Nanobody variants against a colicin D immunity protein domain

The target was a colicin D immunity protein domain-containing protein from Bacillota.

Target sequence: MSRGTATKFMMTFVQEYLDGKRSRLDFDLDFNHYLIKHYAKMERENPDLAECFNYYLAEEGFDQAVGLSDDQHRRLIQKQFNEFKAALRDGFF

Starting nanobody, numbered sequentially along the chain: QLQLVESGGGLVQAGGSMRLSCAASRNIANDLVGWHRQAPGKQRELVAKIYMTFANYADSVKGRFTISRDNTKNTVYLQMNSLKVEDTAVYYCAALLRGEYRTYWGQGTQVTVSS

This is the structural model for those sequences.
């Protein structure tokens, strides 16, 4: 399975925000902390997937969402997560 | 709308080389592009992918295959060296465009490696 425990944790963390189960405040406070904490294990699980998660969700998602309204923030993170999930679904990992 | 057209396949002897091309109908410089292959009786598998300047390869082809892109021609290449009989497959170009949630596929090109 290409999605191990650390990868599943990070994907679930993002999904919980998008589902409204975590506030934007909690998401913004915890995203980088969890990514730093889990990244080495994500790389051991699947290095390509870890790199793409970082690019889609951190560099193009979280980092670009700074200063956006709550609605714009959620829309951007949702867009980036959907693109990442499509790459997983279509066998790019 | 994106169209992908593969070319360059054919018959080659084991140990030989071959280059596949994937011509895109529009600019794909910022998109995730991959080569996948499907051998008879097997599931389709990723062979190589390129995103921005990063390239990644399946373990079975590392050191033998190279993916590259010429953005002035909207074309992605797969250089295949030291070909083995087990590389025989239909090779497909695939692109996942930024801002879209679906993958565009080419029609495939047959690569046959004879011993």
């Amino acid at each position: 399975m290409s999605r191990g425990t650390a990868t599943k944790f990070m994907m679930t963390f993002v999904q919980e925000y998008l589902d409204g189960k975590r506030s934007r405040l909690d998401f913004d406070l915890d995203f980088n902390h969890y990514l730093i904490k889990h990244y080495a294990k994500m790389e051991r699980e699947n290095p390509d997937l870890a790199e793409c998660f970082n690019y889609y969700l951190a560099e193009e998602g979280f980092d670009q969402a700074v200063g956006l309204s709550d609605d714009q923030h959620r829309r951007l993170i949702q867009k980036q997560f959907n693109e990442f999930k499509a790459a997983l679904r279509d066998g790019f990992f | 709308q994106l169209q992908l057209v593969e070319s360059g396949g054919g018959l080659v002897q084991a140990g030989g080389s071959m280059r596949l091309s994937c011509a895109a109908s529009r600019n794909i410089a910022n998109d995730l592009v991959g080569w996948h292959r499907q051998a008879p009786g097997k599931q389709r598998e990723l062979v190589a992918k390129i995103y921005m300047t990063f390239a990644n390869y399946a373990d079975s082809v590392k050191g033998r295959f190279t993916i590259s892109r010429d953005n002035t021609k909207n074309t992605v290449y797969l250089q295949m060296n030291s070909l083995k009989v087990e590389d025989t497959a239909v090779y497909y170009c695939a692109a996942l465009l930024r801002g879209e949630y679906r993958t565009y596929w080419g029609q495939g090109t047959q690569v046959t490696v004879s011993s």

Every structure and binding outcome described here was computed, and none was measured.

Trial 1 made the mutation F54P in CDR2 of the starting nanobody, which served as the first template. Computed binding went down. F54 had only grazed the target's E51, and the proline variant could not be placed reliably on the target. So faint a contact hardly explains the loss, although proline may have distorted the loop.

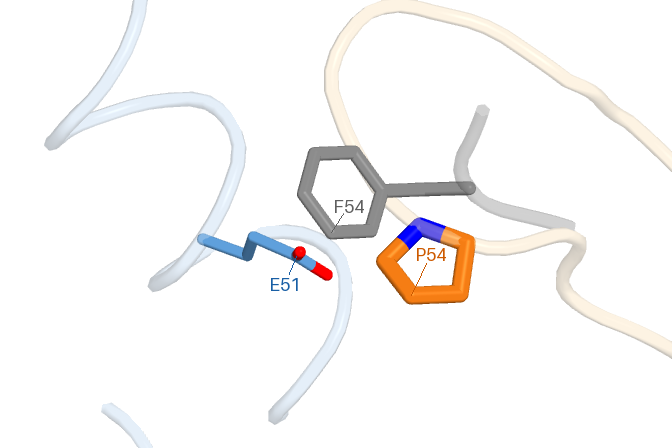
F54P near target E51, with the variant laid onto the template's pose, the old side chain in gray, the new one in orange and the target in blue. The close-ups each come from a single predicted structure, whose polar contacts are dashed; a bond that most other predictions lack is treated as absent in the text.

Trial 2 tested T103Y in CDR3, which was predicted to be strongly deleterious. T103 had hydrogen-bonded to target D90 and rested against both D90 and F92. With tyrosine there was no dependable binding pose, suggesting that the ring was too large for the space beside these residues.

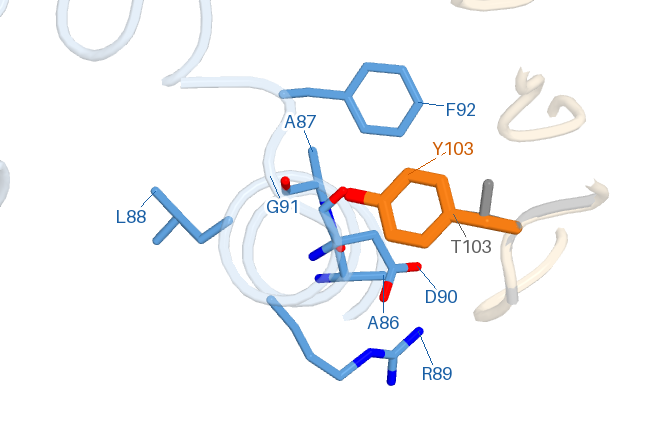
T103Y laid onto the template's pose, with target residues A86 through F92.

In trial 3, the CDR3 mutation A94L sent computed binding sharply down. The alanine methyl group had sat against the ring of target F92, and the leucine variant gave no convincing complex. Both side chains are hydrophobic, so the likely problem was size.

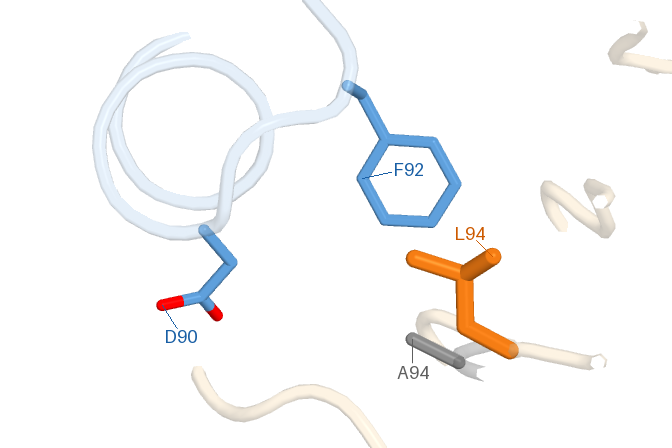
A94L beside target D90 and F92.

Trial 4 introduced M52P in CDR2. Computed binding went up, and this variant became the template. Methionine had scarcely reached target Y55, whereas proline packed against it. Its neighbors gained contacts too: binder Y51 with target Y56, binder F54 with target Y55, and binder N56 through a hydrogen bond to target E51. Binder K49, however, lost its salt bridge to target D48 and its packing against F92 and F93. Proline may have held CDR2 in a shape that fitted this helix well enough to outweigh those losses.

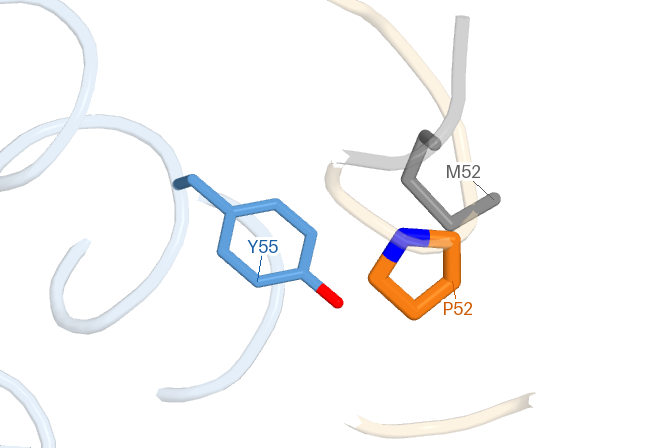
M52P beside target Y55.

Trial 5 combined G34V in CDR1 with G99N in CDR3, and the pair was predicted to be highly deleterious. G34 had lain at the edge of contact with target F92, and the backbone of G99 had hydrogen-bonded to target E83. The variant had no reliable pose. Valine may have crowded F92, or asparagine may have altered CDR3, but the two effects could not be separated.

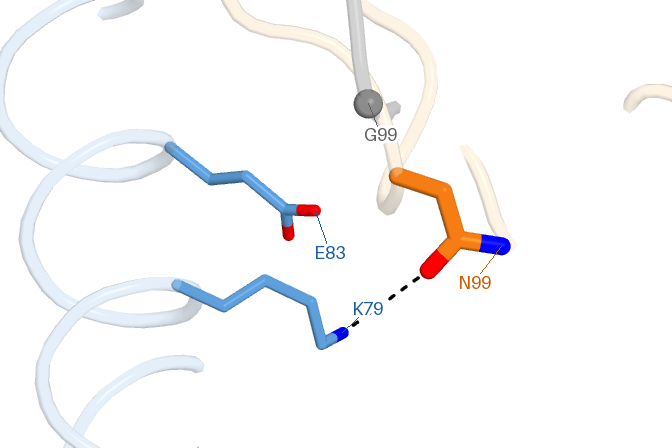
G99N with target K79 and E83.

Trial 6 paired L32M in CDR1 with L96F in CDR3, and computed binding fell. M32 kept the leucine's contact with target F92 and also reached C52. F96 retained target A86, A87 and F92 while adding Y56 and E83. Binder R98 and T103 made new contacts as well, but packing was lost between binder L46 and target F92, binder Y51 and target Y56, and binder R98 and target E83. The new side chains may have gained their extra reach at the cost of the fit elsewhere.

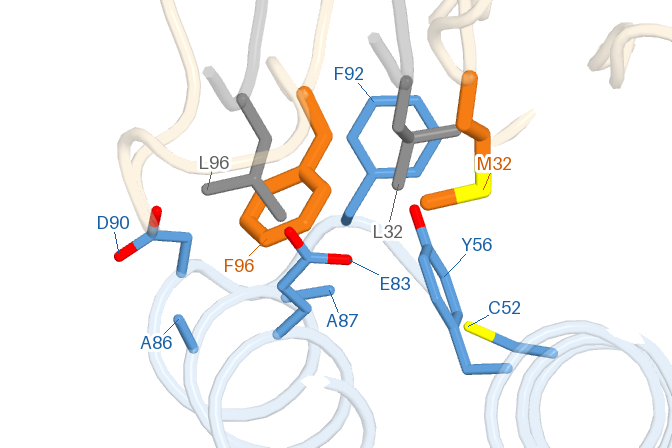
L96F and L32M among target C52, Y56, E83, A86, A87, D90 and F92.

With R102N and T103I in trial 7, computed binding dropped steeply. In the template, R102 had only brushed target R89 and D90, while T103 had hydrogen-bonded to D90. No trustworthy complex emerged for the variant. Isoleucine is branched like threonine but is larger and has no hydroxyl, which plausibly suited D90 poorly, though R102N may have contributed.

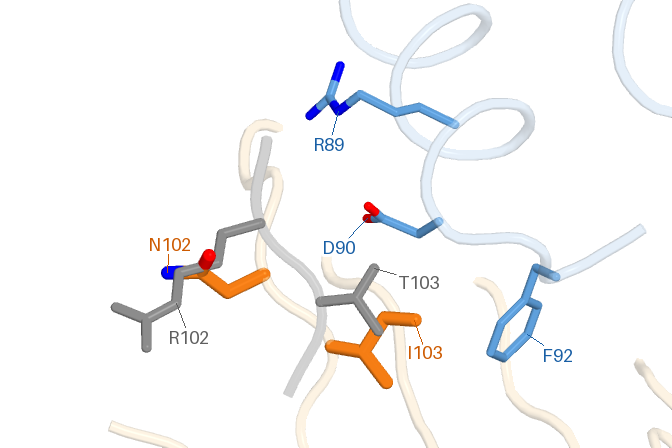
T103I and R102N with target R89, D90 and F92.

Trial 8 made L32F in CDR1 and Y101F in CDR3, a combination predicted to be severely deleterious. L32 had touched target F92, and Y101 had lain across target N82 and E83, with its backbone hydrogen-bonded to R89. The variant's placement was too uncertain to read contacts from. Extra bulk beside F92 and removal of the tyrosine hydroxyl were both possible causes.

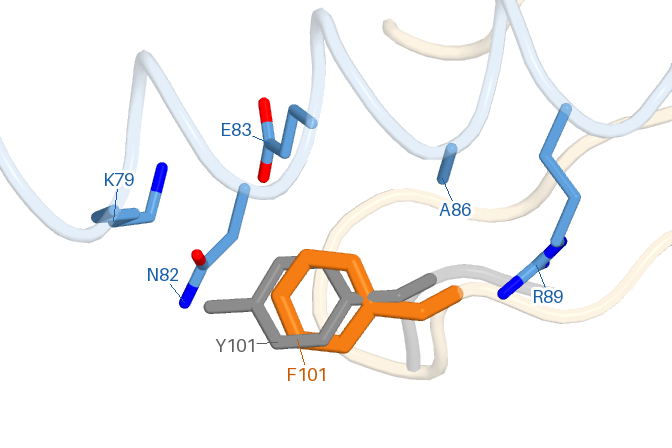
Y101F with target K79, N82, E83, A86 and R89.

Trial 9 applied T103Y to the template carrying P52, and computed binding again went far down. As in trial 2, replacing the threonine that met target D90 and F92 left no credible pose. The change in CDR2 had apparently done nothing to make room for a ring here.

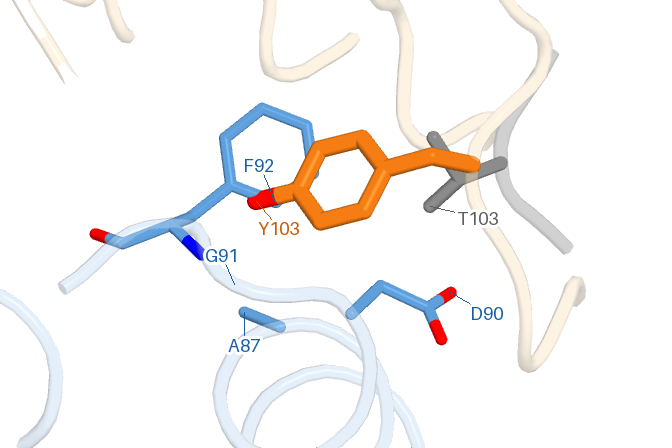
T103Y laid onto the template's pose, near target A87, D90, G91 and F92.

Trial 10 joined Y51L in CDR2 to R98S in CDR3. The pair was predicted to be beneficial and was carried forward in the template. L51 kept the tyrosine's packing against target Y55 and Y56, though not C52. R98 had formed a salt bridge with target E83 and a hydrogen bond with Q80, but had also held a positive charge near K79. Serine hydrogen-bonded to both K79 and E83 without that repulsion. Binder K49 also recovered its salt bridge to target D48 and its packing against F92. Either mutation, or both, could have produced the gain.

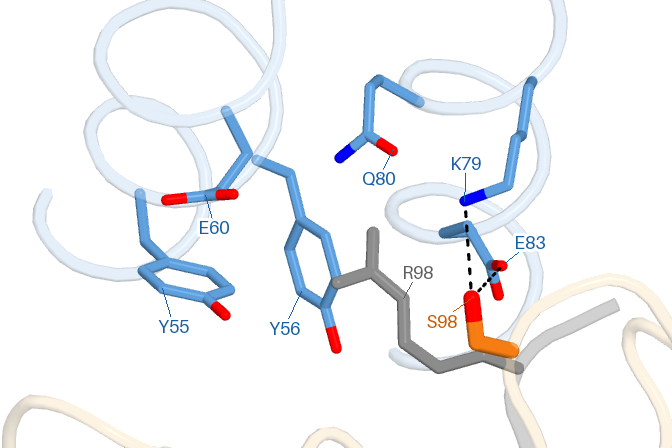
R98S with target Y55, Y56, E60, K79, Q80 and E83.

Trial 11 combined the reversion S98R with T103S. The result was predicted to be neutral, so the template was kept. Arginine gave up the serine's hydrogen bonds to target K79 and E83 and again put like charges close together. S103 preserved the hydrogen bond to target D90 but no longer reached F92. Unless the two mutations offset each other, a small hydroxyl side chain was enough at position 103, and the choice between serine and arginine at 98 mattered little.

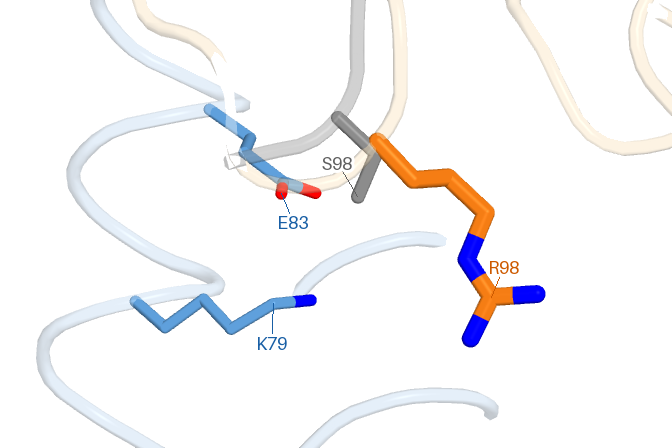
S98R beside target K79 and E83.

In trial 12, F54H and N56Y together lowered computed binding. F54 had covered target E51, C52 and Y55, and histidine kept only Y55 while adding a hydrogen bond to E59. N56 had touched target D48 and hydrogen-bonded to E51, whereas tyrosine simply leaned on E51. Binder H36 picked up contacts with target G91 and F92, but these apparently did not make up for the changes in CDR2.

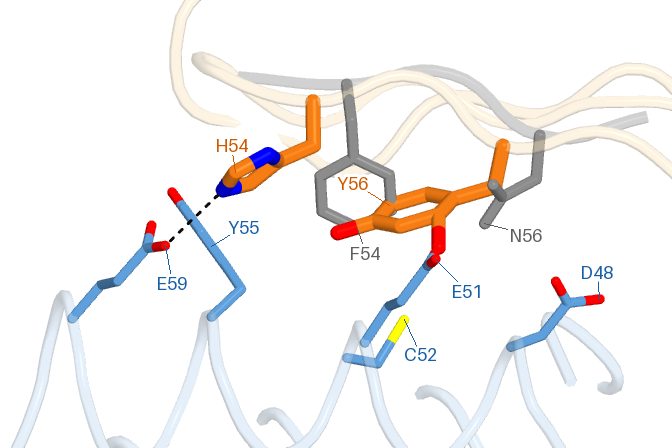
F54H and N56Y with target D48, E51, C52, Y55 and E59.

Trial 13 tested the reversion P52M alone, and it was predicted to be deleterious. Methionine still packed against target Y55. Binder N56 gained a hydrogen bond to target D48, and binder S98 lost one to target K79. Since both residues reached Y55, proline's advantage probably lay in its restraint of the backbone.

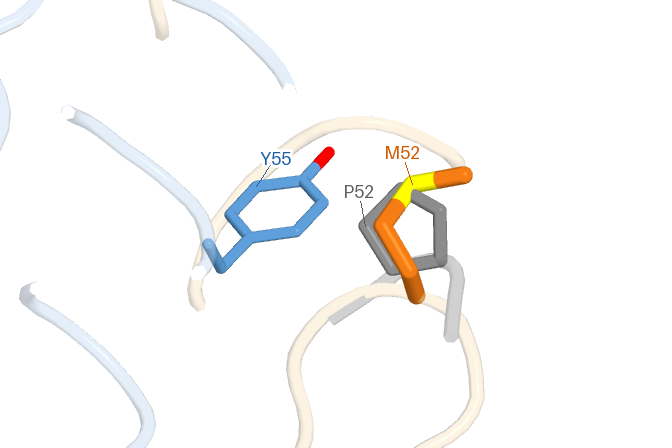
P52M beside target Y55.

Trial 14 put two arginines into CDR3, L97R and Y101R, and computed binding declined. L97 had made marginal contact with target E83, and R97 found no lasting partner. R101 kept the backbone hydrogen bond to target R89 and the contact with N82, but lost the packing against E83. The hydrogen bond from binder S98 to target K79 also disappeared. Neither arginine formed a salt bridge with E83, perhaps because nearby K79 made the patch less welcoming to positive charge.

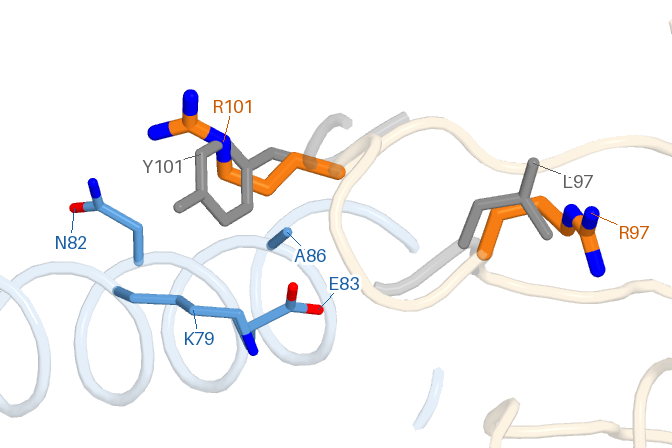
Y101R and L97R with target K79, N82, E83 and A86.

Trial 15 made Y101G and T103A, which together were predicted to be strongly deleterious. Glycine retained the backbone hydrogen bond to target R89 but had no side chain to cover N82 and E83. Alanine still touched target D90 and F92, with a backbone hydrogen bond to D90 in place of the threonine's side-chain bond. Binder S98 also lost its hydrogen bond to target E83. Backbone contacts seemed unable to compensate for losing the ring and the hydroxyl together.

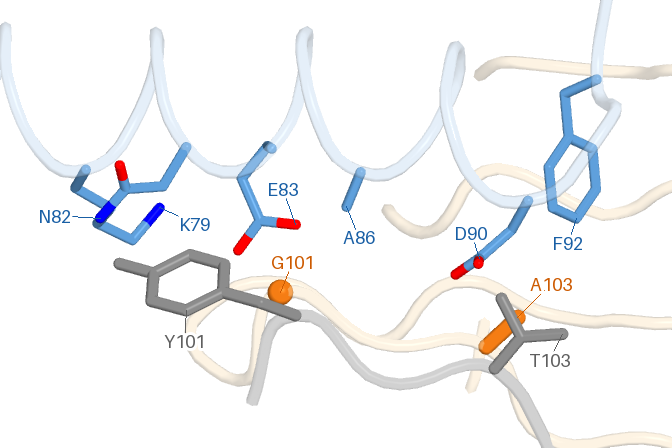
Y101G and T103A with target K79, N82, E83, A86, D90 and F92.

After L51G and S98V in trial 16, computed binding went down by a wide margin. Glycine gave up the leucine's packing against target Y55 and Y56. Valine, lacking a hydroxyl, only skimmed target K79 and E83, where serine had made hydrogen bonds. Binder A94 also lost contact with target F92. Both mutations removed interactions, so the loss could not be assigned to either alone.

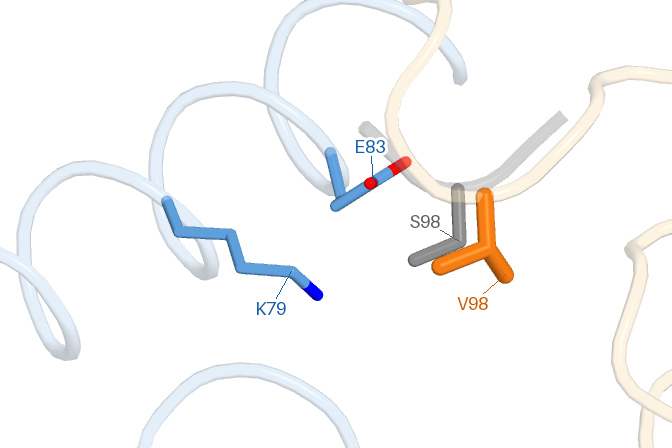
S98V beside target K79 and E83.

Trial 17 introduced G99A in CDR3. It was predicted to be beneficial, and the variant became the template. The glycine's backbone hydrogen bond to target E83 was lost and alanine made no consistent target contact, although binder Y101 gained packing against target K79. The contacts at position 99 do not explain the gain. Alanine may have stiffened the loop or helped position Y101.

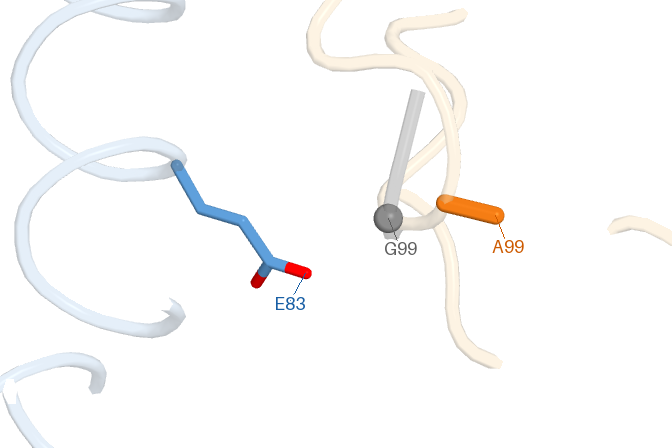
G99A near target E83.

The best design overall carried Y51L, M52P, R98S and G99A. Its computed binding was far better than that of the starting nanobody, and its interface was predicted with confidence.

Final sequence: QLQLVESGGGLVQAGGSMRLSCAASRNIANDLVGWHRQAPGKQRELVAKILPTFANYADSVKGRFTISRDNTKNTVYLQMNSLKVEDTAVYYCAALLSAEYRTYWGQGTQVTVSS

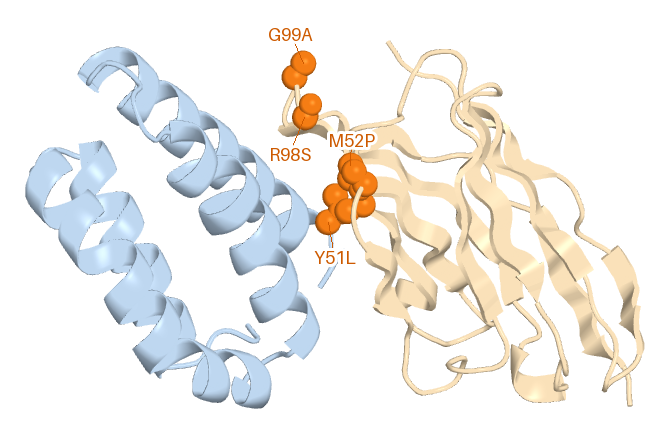
The whole final complex, with the target in pale blue, the binder in pale orange and the side chains that differ from the start as orange spheres.

The predictions favor a binder that surrounds the target's loop residue F92 with closely fitted side chains. Binder L32, L46, A94 and L96 supplied the hydrophobic packing, while K49 touched F92, hydrogen-bonded to its backbone and formed a salt bridge with target D48. At binder position 103 they favor a small hydroxyl side chain facing target D90, namely threonine or possibly serine.

Along the target helix bearing E51, Y55 and Y56, the favored CDR2 has leucine at 51, proline at 52, phenylalanine at 54 and a hydrogen-bonding asparagine at 56. Facing target K79, N82 and E83, the favored CDR3 has tyrosine at 101 for packing and alanine at 99, probably for loop shape. Serine at 98 offers a hydrogen bond to E83, though its advantage over arginine was not established.

The predictions argue against added bulk around target F92, most clearly at binder positions 94 and 103, and against proline at 54. On the weaker evidence of paired mutations, they also discourage larger residues at binder positions 32, 34 and 96, glycine at 51 or 101, and arginines at 97 and 101.